# Nanobody designs against ribosomal protein eS24

The target is small ribosomal subunit protein eS24 from Methanomicrobia.

Target sequence: MDIKVLEEKKNPLLQRREVKFSVSHNLGTPSREEIKAKIAAYLNSKPELVIVDHMRSDFGRRETKGYAKIYETEEHMKKTETEHIVQRNAKKEPKKEGEEEKK

Starting nanobody, numbered sequentially along the chain: QVQLQESGGGLVQPGGSLRLSCAASGSISSIRAEGWYRQDPGKGRELVALIFKSDRTYYAGSVKGRFTISRDNAKNTVYLEMSSLKPEDTAVYYCNAFVVPSRYSAKDFWGQGTQVTVSS

Here is the predicted structure of the unmutated complex.
């Protein structure tokens, strides 16, 4: 997959970076875990410090757009994000990962 | 810019073991993650394992506990130790390098693939 950073903002009040990204996928739709792992690698961060808040796939364009928040510490991330968002981004996530979103 | 060469595939009986190797060359300083994908006939290419520049690892659920990824930085080589192989592991295995040459983009590079066949 190819990743492009569309927009990046630093949020010093929340001690995080906020990134809009696009993923081009030519070899089938990547899983959320694959996207999260590759975004963390791209940003020189740890997967546990990365929250993927929203993803939208465009089936006709083989493209997924999304929004990620990258925290400096796991402690601050847990204080800032809702429990639902943290659980959705946990590495052991059941299917319902945005459920009807895909892929 | 990055060239990947796989080796170590072959035919093995169920329950057997294989070690895949992937040597990287070229502009390797921008690699942020390396690993293995596999492609089953009639399906898309799926992620099997990754090793990050930090040495953290990821495994697909179907191979966790059976496969081990490792890296030798002196040889620029990544290994996949496969054990307790099943017929379902039969696929072409592709070496993968995830490269970040600039702060605005990242790209996957691929090897040519090596066939692994698990059959009695």
């Amino acid at each position: 997959m190819d990743i492009k950073v569309l927009e990046e903002k630093k949020n010093p009040l929340l001690q995080r970076r906020e990134v809009k990204f696009s993923v081009s996928h030519n070899l089938g739709t990547p899983s959320r875990e694959e996207i999260k792992a590759k975004i963390a690698a791209y940003l020189n961060s740890k997967p546990e410090l990365v929250i993927v808040d929203h993803m939208r796939s465009d089936f006709g364009r083989r493209e997924t757009k999304g929004y990620a928040k990258i925290y400096e510490t796991e402690e601050h991330m847990k204080k800032t994000e809702t429990e639902h968002i943290v659980q959705r981004n946990a590495k052991k996530e059941p299917k319902k990962e945005g459920e009807e979103e895909k892929k | 810019q990055v060239q990947l060469q796989e080796s170590g595939g072959g035919l093995v009986q169920p329950g057997g073991s294989l070690r895949l190797s992937c040597a990287a060359s070229g502009s390797i300083s921008s690699i942020r993650a390396e690993g293995w994908y596999r492609q089953d006939p009639g399906k898309g290419r799926e992620l099997v394992a990754l090793i990050f520049k930090s040495d953290r690892t990821y495994y697909a659920g179907s191979v966790k506990g059976r496969f081990t990824i490792s890296r030798d930085n002196a040889k620029n080589t990544v290994y996949l130790e496969m054990s307790s192989l099943k017929p379902e592991d039969t696929a072409v295995y592709y070496c993968n390098a995830f490269v970040v040459p600039s702060r605005y983009s990242a790209k996957d590079f691929w090897g040519q693939g090596t066939q692994v066949t698990v059959s009695s």

All structures and binding outcomes here come from computation, not from measurement.

## V100L

The binder's V100, in CDR3, rests against target Y42. In the V100L variant, predicted recognition of the target is about equal to that of the baseline, the best design so far (here the starting nanobody). Leucine makes the same contact, and binder Y104 now leans on target V5. The extra carbon seems to add little, and valine stays.

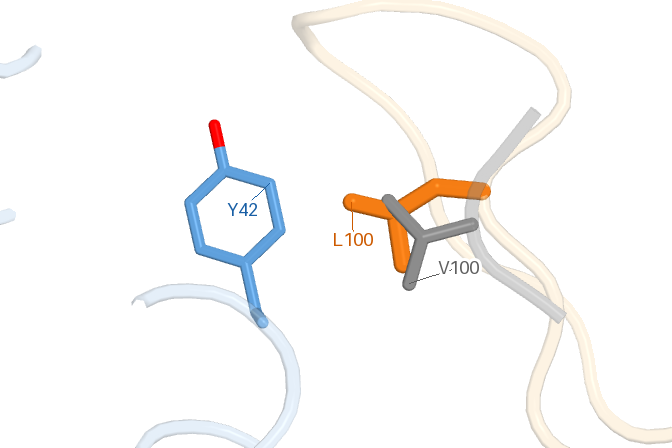
V100L beside target Y42, with the old side chain gray, the new one orange and target residues blue. Here and below, any dashes link polar atoms that lie close in one sampled model; only those that persist from model to model count as bonds in the text.

## N96E

N96, in CDR3, hydrogen-bonds to target K38. The N96E variant is predicted to bind less strongly and is dropped. Glutamate forms a salt bridge with K38, but binder D108 loses its packing against target M1. Since D108 already pairs with K38, a second acid may compete with it.

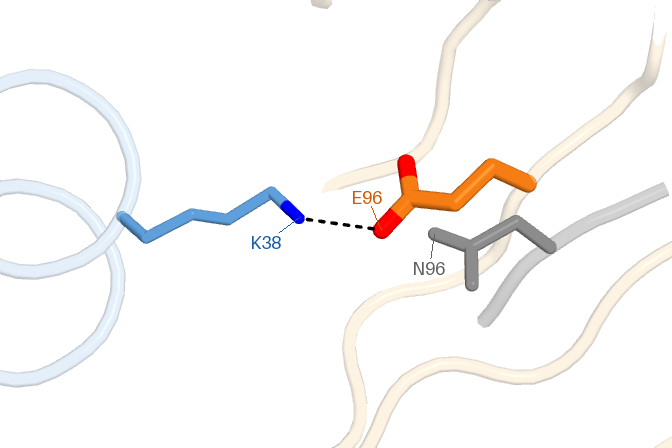
N96E with target K38.

## L50D/Y58I/D108G

In CDR2, L50 lies against target K38 and Y58 hydrogen-bonds to target E33. In CDR3, D108 contacts target M1 and K38. Predicted binding is roughly preserved, and the baseline stands.

D50 takes over the salt bridge to K38, though close to the like charge of target E34. I58 only grazes the target, and binder N96 loses its hydrogen bond. G108 keeps the backbone pairing with M1 and adds a bond to target D2. Gains and losses may cancel.

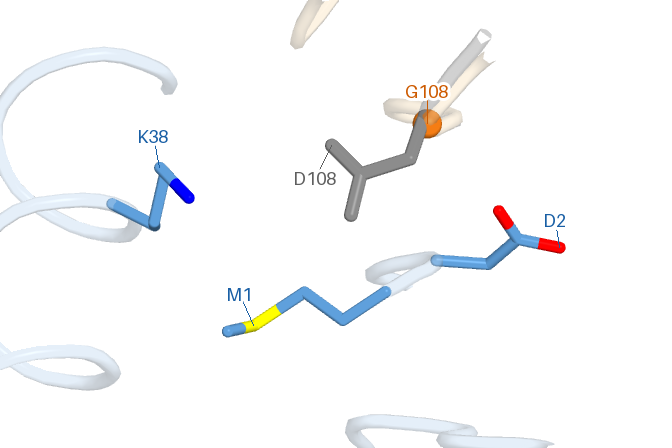
D108G with target M1, D2 and K38.

## R32I/L50D/F98W

R32, in CDR1, hydrogen-bonds to the backbone of target A41 and Y42. L50 touches target K38, while F98 in CDR3 nestles among target I3, K38, A41 and Y42. These substitutions greatly weaken predicted binding and are discarded. No reliable bound arrangement emerges. Tryptophan may be too bulky, and isoleucine cannot replace arginine's hydrogen bonds, but the causes are not separable.

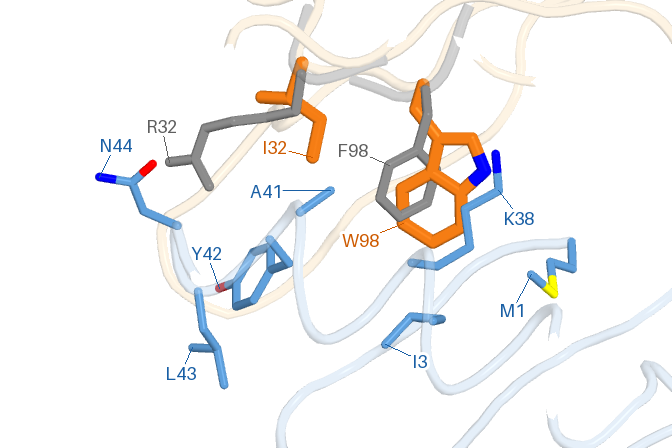
F98W and R32I near target I3, K38, A41 and Y42.

## R32M/F98D/S105E

R32 and F98 both contact target A41 and Y42, whereas S105 in CDR3 only brushes target I3 and Y42. Modelled recognition is far poorer than in the baseline, which remains. The complex is too uncertain to read contacts from. Putting aspartate's charge into a largely nonpolar site is a plausible cause, although no substitution is isolated.

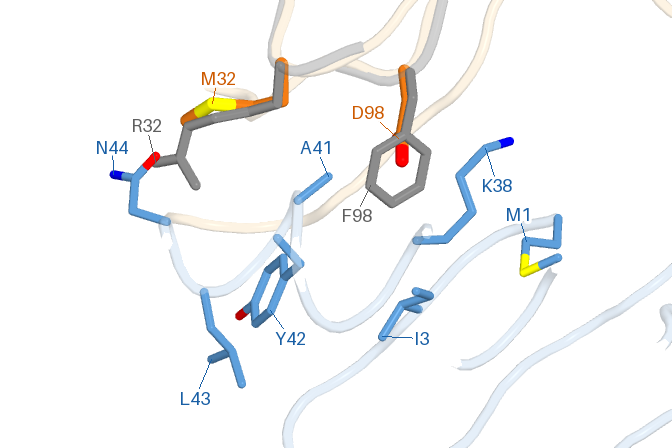
F98D and R32M laid onto the earlier design's pose, near target I3, K38, A41 and Y42.

## F52I/F98L/R103E

F52, in CDR2, touches target A37. F98 spans four target residues, and the backbone of R103 in CDR3 bonds to target Y42. This variant is expected to bind less strongly and is set aside.

I52 touches target A41 and P47, E103 retains the backbone bond, and binder A106 gains packing on target I3. Of F98's partners, L98 keeps only K38. That lost nonpolar contact is a likely contributor, though the other substitutions may matter too.

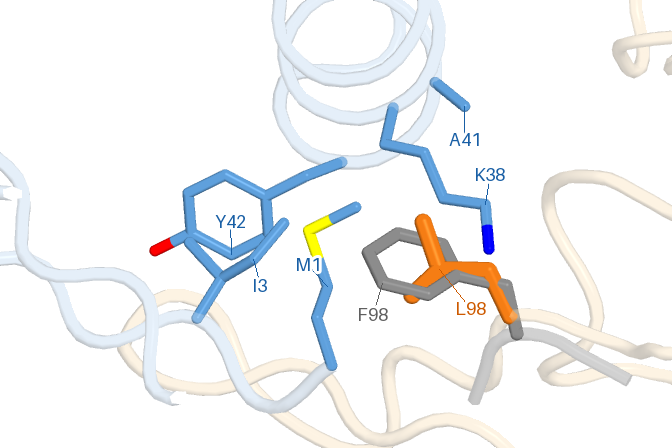
F98L with target M1, I3, K38, A41 and Y42.

## F52Y

F52 presents its ring to target A37, in a helix. With F52Y, predicted binding is enhanced, and this design becomes the baseline. Tyrosine hydrogen-bonds to the A37 backbone and packs against target A40, A41 and P47. The hydroxyl is the only chemical addition, so it probably anchors the ring where these small nonpolar residues can meet it.

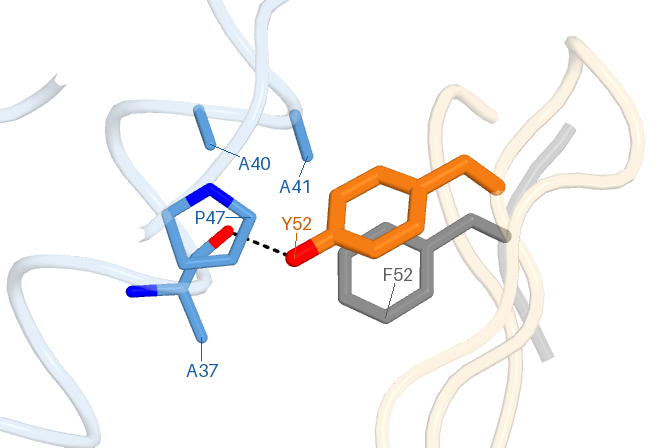
F52Y with target A37, A40, A41 and P47.

## R56L/Y58V/V100I

R56, in CDR2, now lies along target K46. Y58 packs against and hydrogen-bonds to target E33, and V100 touches target Y42. The substitutions leave computed binding about as it is and are not kept. L56 and I100 keep their predecessors' partners, while V58 trades E33 for target P47. The E33 bond appears dispensable in this combination.

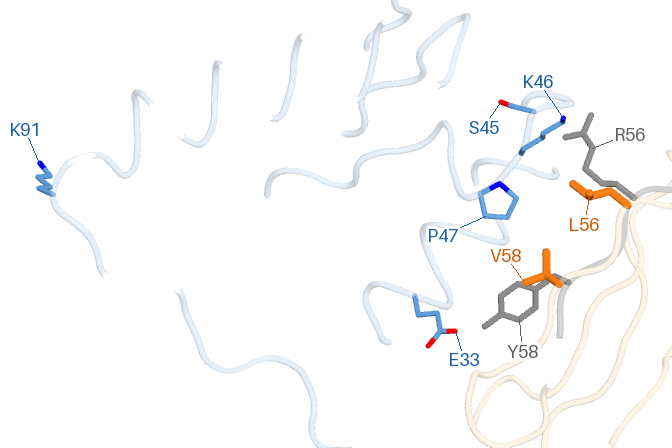
R56L and Y58V near target E33, K46 and P47.

## K107R

K107, in CDR3, sits against target D2. In the K107R variant, predicted recognition matches the baseline, so lysine stays. Arginine also rests on D2, without forming a salt bridge, and binder Y58 loses its packing on target E33. Exchanging one long positive side chain for another seems to matter little here.

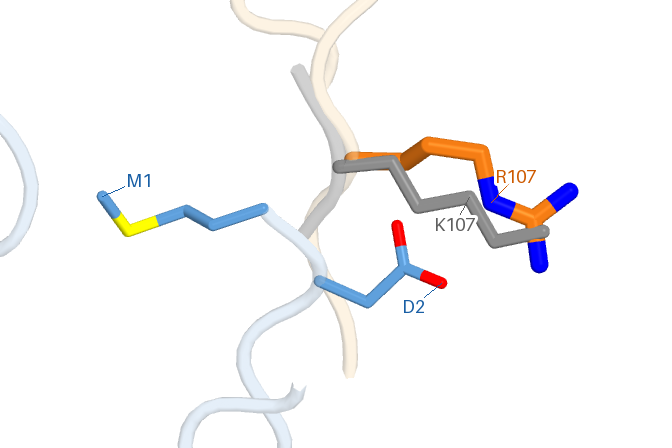
K107R with target M1 and D2.

## S102T/Y104F/D108N

In CDR3, S102 skims target Y42 and Y104 pairs backbone to backbone with target V5. D108 pairs likewise with target M1 and forms a salt bridge with target K38. The variant is predicted to bind less strongly and is not carried forward.

T102 remains marginal, and F104 loses the V5 bond. N108 hydrogen-bonds to M1, D2 and K38 of the target but lacks both the backbone pairing and the salt bridge. CDR3 may be loosening from the target's first strand, though no single substitution can be blamed.

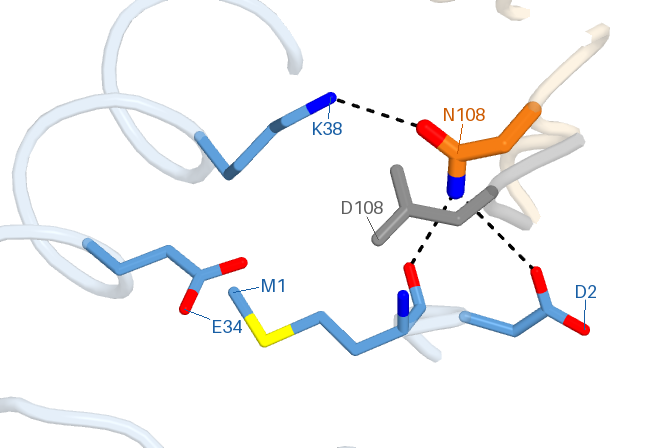
D108N with target M1, D2, E34 and K38.

## Y104H

Y104 holds target V5 through a hydrogen bond between their backbones. Predicted binding is essentially preserved, and the baseline is unchanged. Histidine makes the same bond, which suggests that either ring is acceptable while the main chain stays in place.

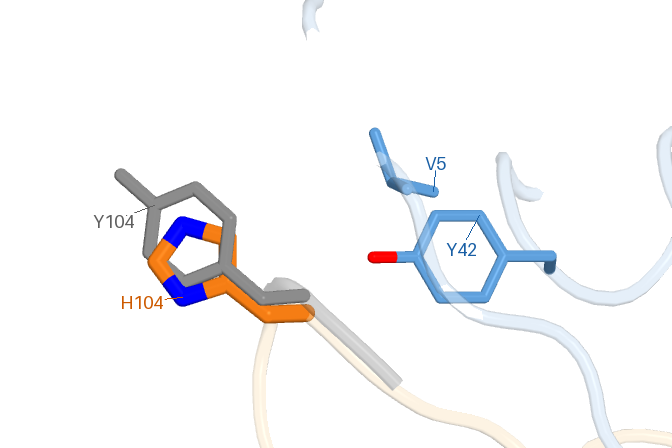
Y104H with target V5 and Y42.

## R103K

R103 reaches target Y42 through its own backbone. The substitution leaves modelled binding much as it is and is not adopted. Lysine preserves the charge and the bond, so the guanidinium group probably contributes little.

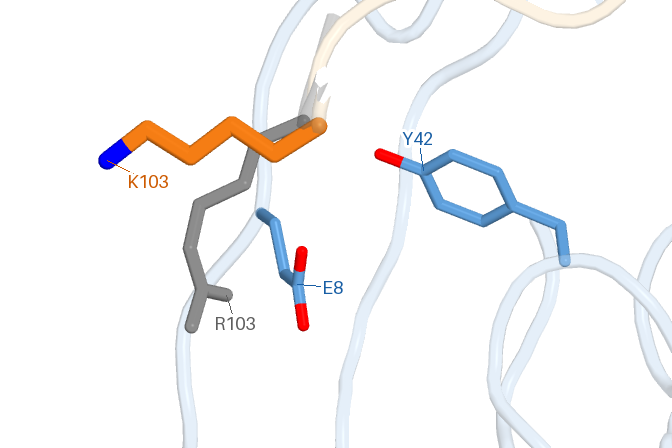
R103K with target E8 and Y42.

## R32K

R32 packs against target A41 and hydrogen-bonds to the backbone of target Y42. Predicted recognition by the R32K variant is on a par with the baseline, and arginine stays. Lysine keeps the A41 contact without the hydrogen bond, so that bond appears unnecessary, at least with a long basic residue here.

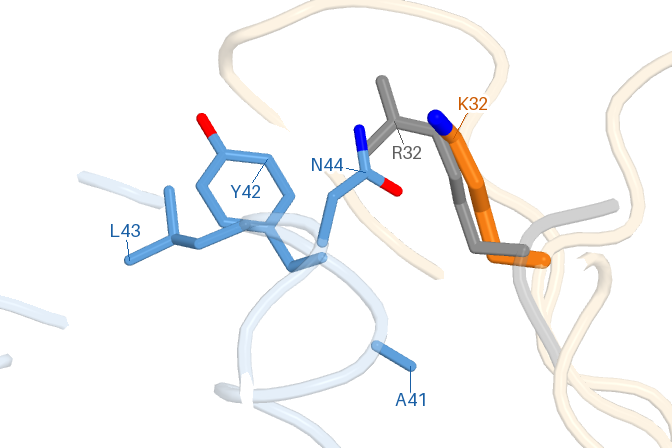
R32K with target A41, Y42, L43 and N44.

## S54N/R56A/K107R

S54, in CDR2, has no stable partner on the target. R56 lies against target K46, and K107 against target D2. This variant is predicted to bind more strongly and becomes the baseline.

N54 hydrogen-bonds to the backbone of target N44 and S45, and A56 still touches K46. R107 makes only light contact, and binder Y58 lets go of target E33. Asparagine's longer reach is a plausible source of the gain, as is removing a positive charge beside K46. K107R made no clear difference alone, but the other two substitutions are not separated.

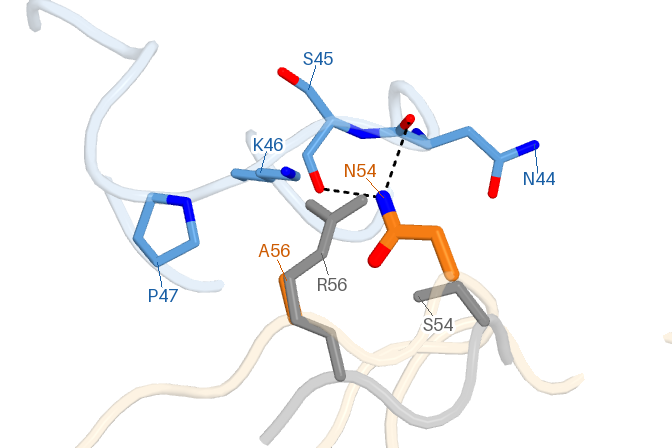
R56A and S54N with target N44, S45, K46 and P47.

## T57L/P101I/S105E

T57, in CDR2, grazes target P47. In CDR3, P101 has no lasting target contact and S105 lightly touches target I3 and Y42. Predicted binding is enhanced, and all three substitutions enter the baseline.

L57 and I101 still make little or no contact. E105 packs against target D2 and K4, despite sharing D2's charge. Binder R107 gains a salt bridge with D2, while binder A106 and D108 gain packing on target Y42 and M1, respectively. Binder R32 loses contact with target N44. CDR3 may be settling more closely, perhaps helped by removing proline's constraint, but the credit cannot be divided.

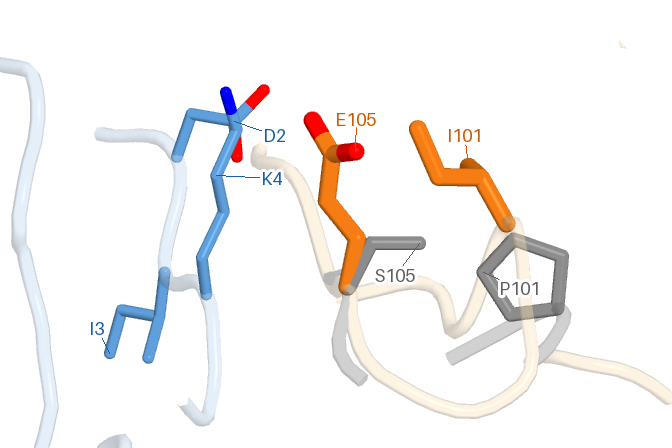
S105E and P101I near target D2, I3 and K4.

## Y104H

In the updated baseline, Y104 still pairs with the backbone of target V5. The substitution leaves predicted binding about as it is, and tyrosine stays. Histidine again keeps the bond, consistent with a contact that depends mainly on the backbone.

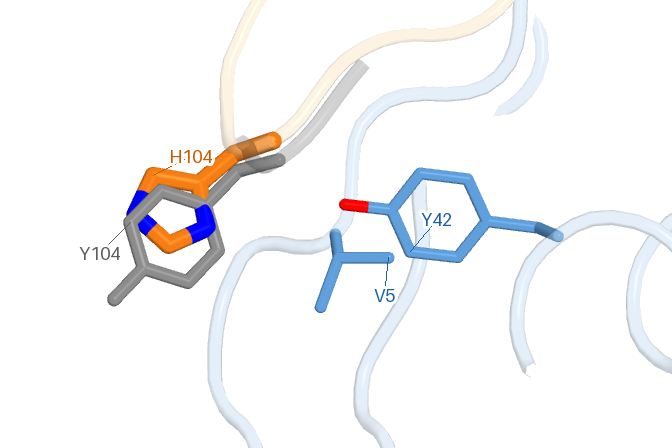
Y104H with target V5 and Y42.

## Final design

The best design carries F52Y/S54N/R56A/T57L/P101I/S105E/K107R. It is predicted to bind far better than the starting nanobody, with a confidently modelled interface.

Final sequence: QVQLQESGGGLVQPGGSLRLSCAASGSISSIRAEGWYRQDPGKGRELVALIYKNDALYYAGSVKGRFTISRDNAKNTVYLEMSSLKPEDTAVYYCNAFVVISRYEARDFWGQGTQVTVSS

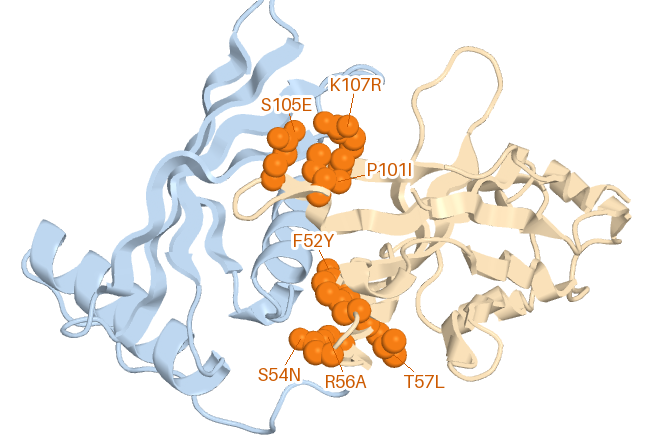
The final complex, with the target pale blue, the binder pale orange and side chains that differ from the start as orange spheres.

## What the target wants

The predictions favor a CDR3 whose backbone runs along the target's N-terminal segment, with binder positions 104, 106 and 108 pairing with target V5, I3 and M1. Tyrosine or histidine serves at 104, and E105 and R107 sit beside target D2.

On the target's helix, they favor phenylalanine at binder position 98 and an aliphatic residue at 100, against Y42. Target K38 is met by binder Y37, L50, N96 and D108, and arginine or lysine suits binder position 32. In CDR2, tyrosine at 52 is the one individually supported gain. Asparagine at 54 and alanine at 56 are favored as part of a combination, facing the target's N44–K46 loop.

The predictions argue against adding an acid at binder position 96 alongside D108, and against losing CDR3's backbone pairing. Replacing F98 also looks risky: every design that does so is predicted to fare worse, although each carries other substitutions too.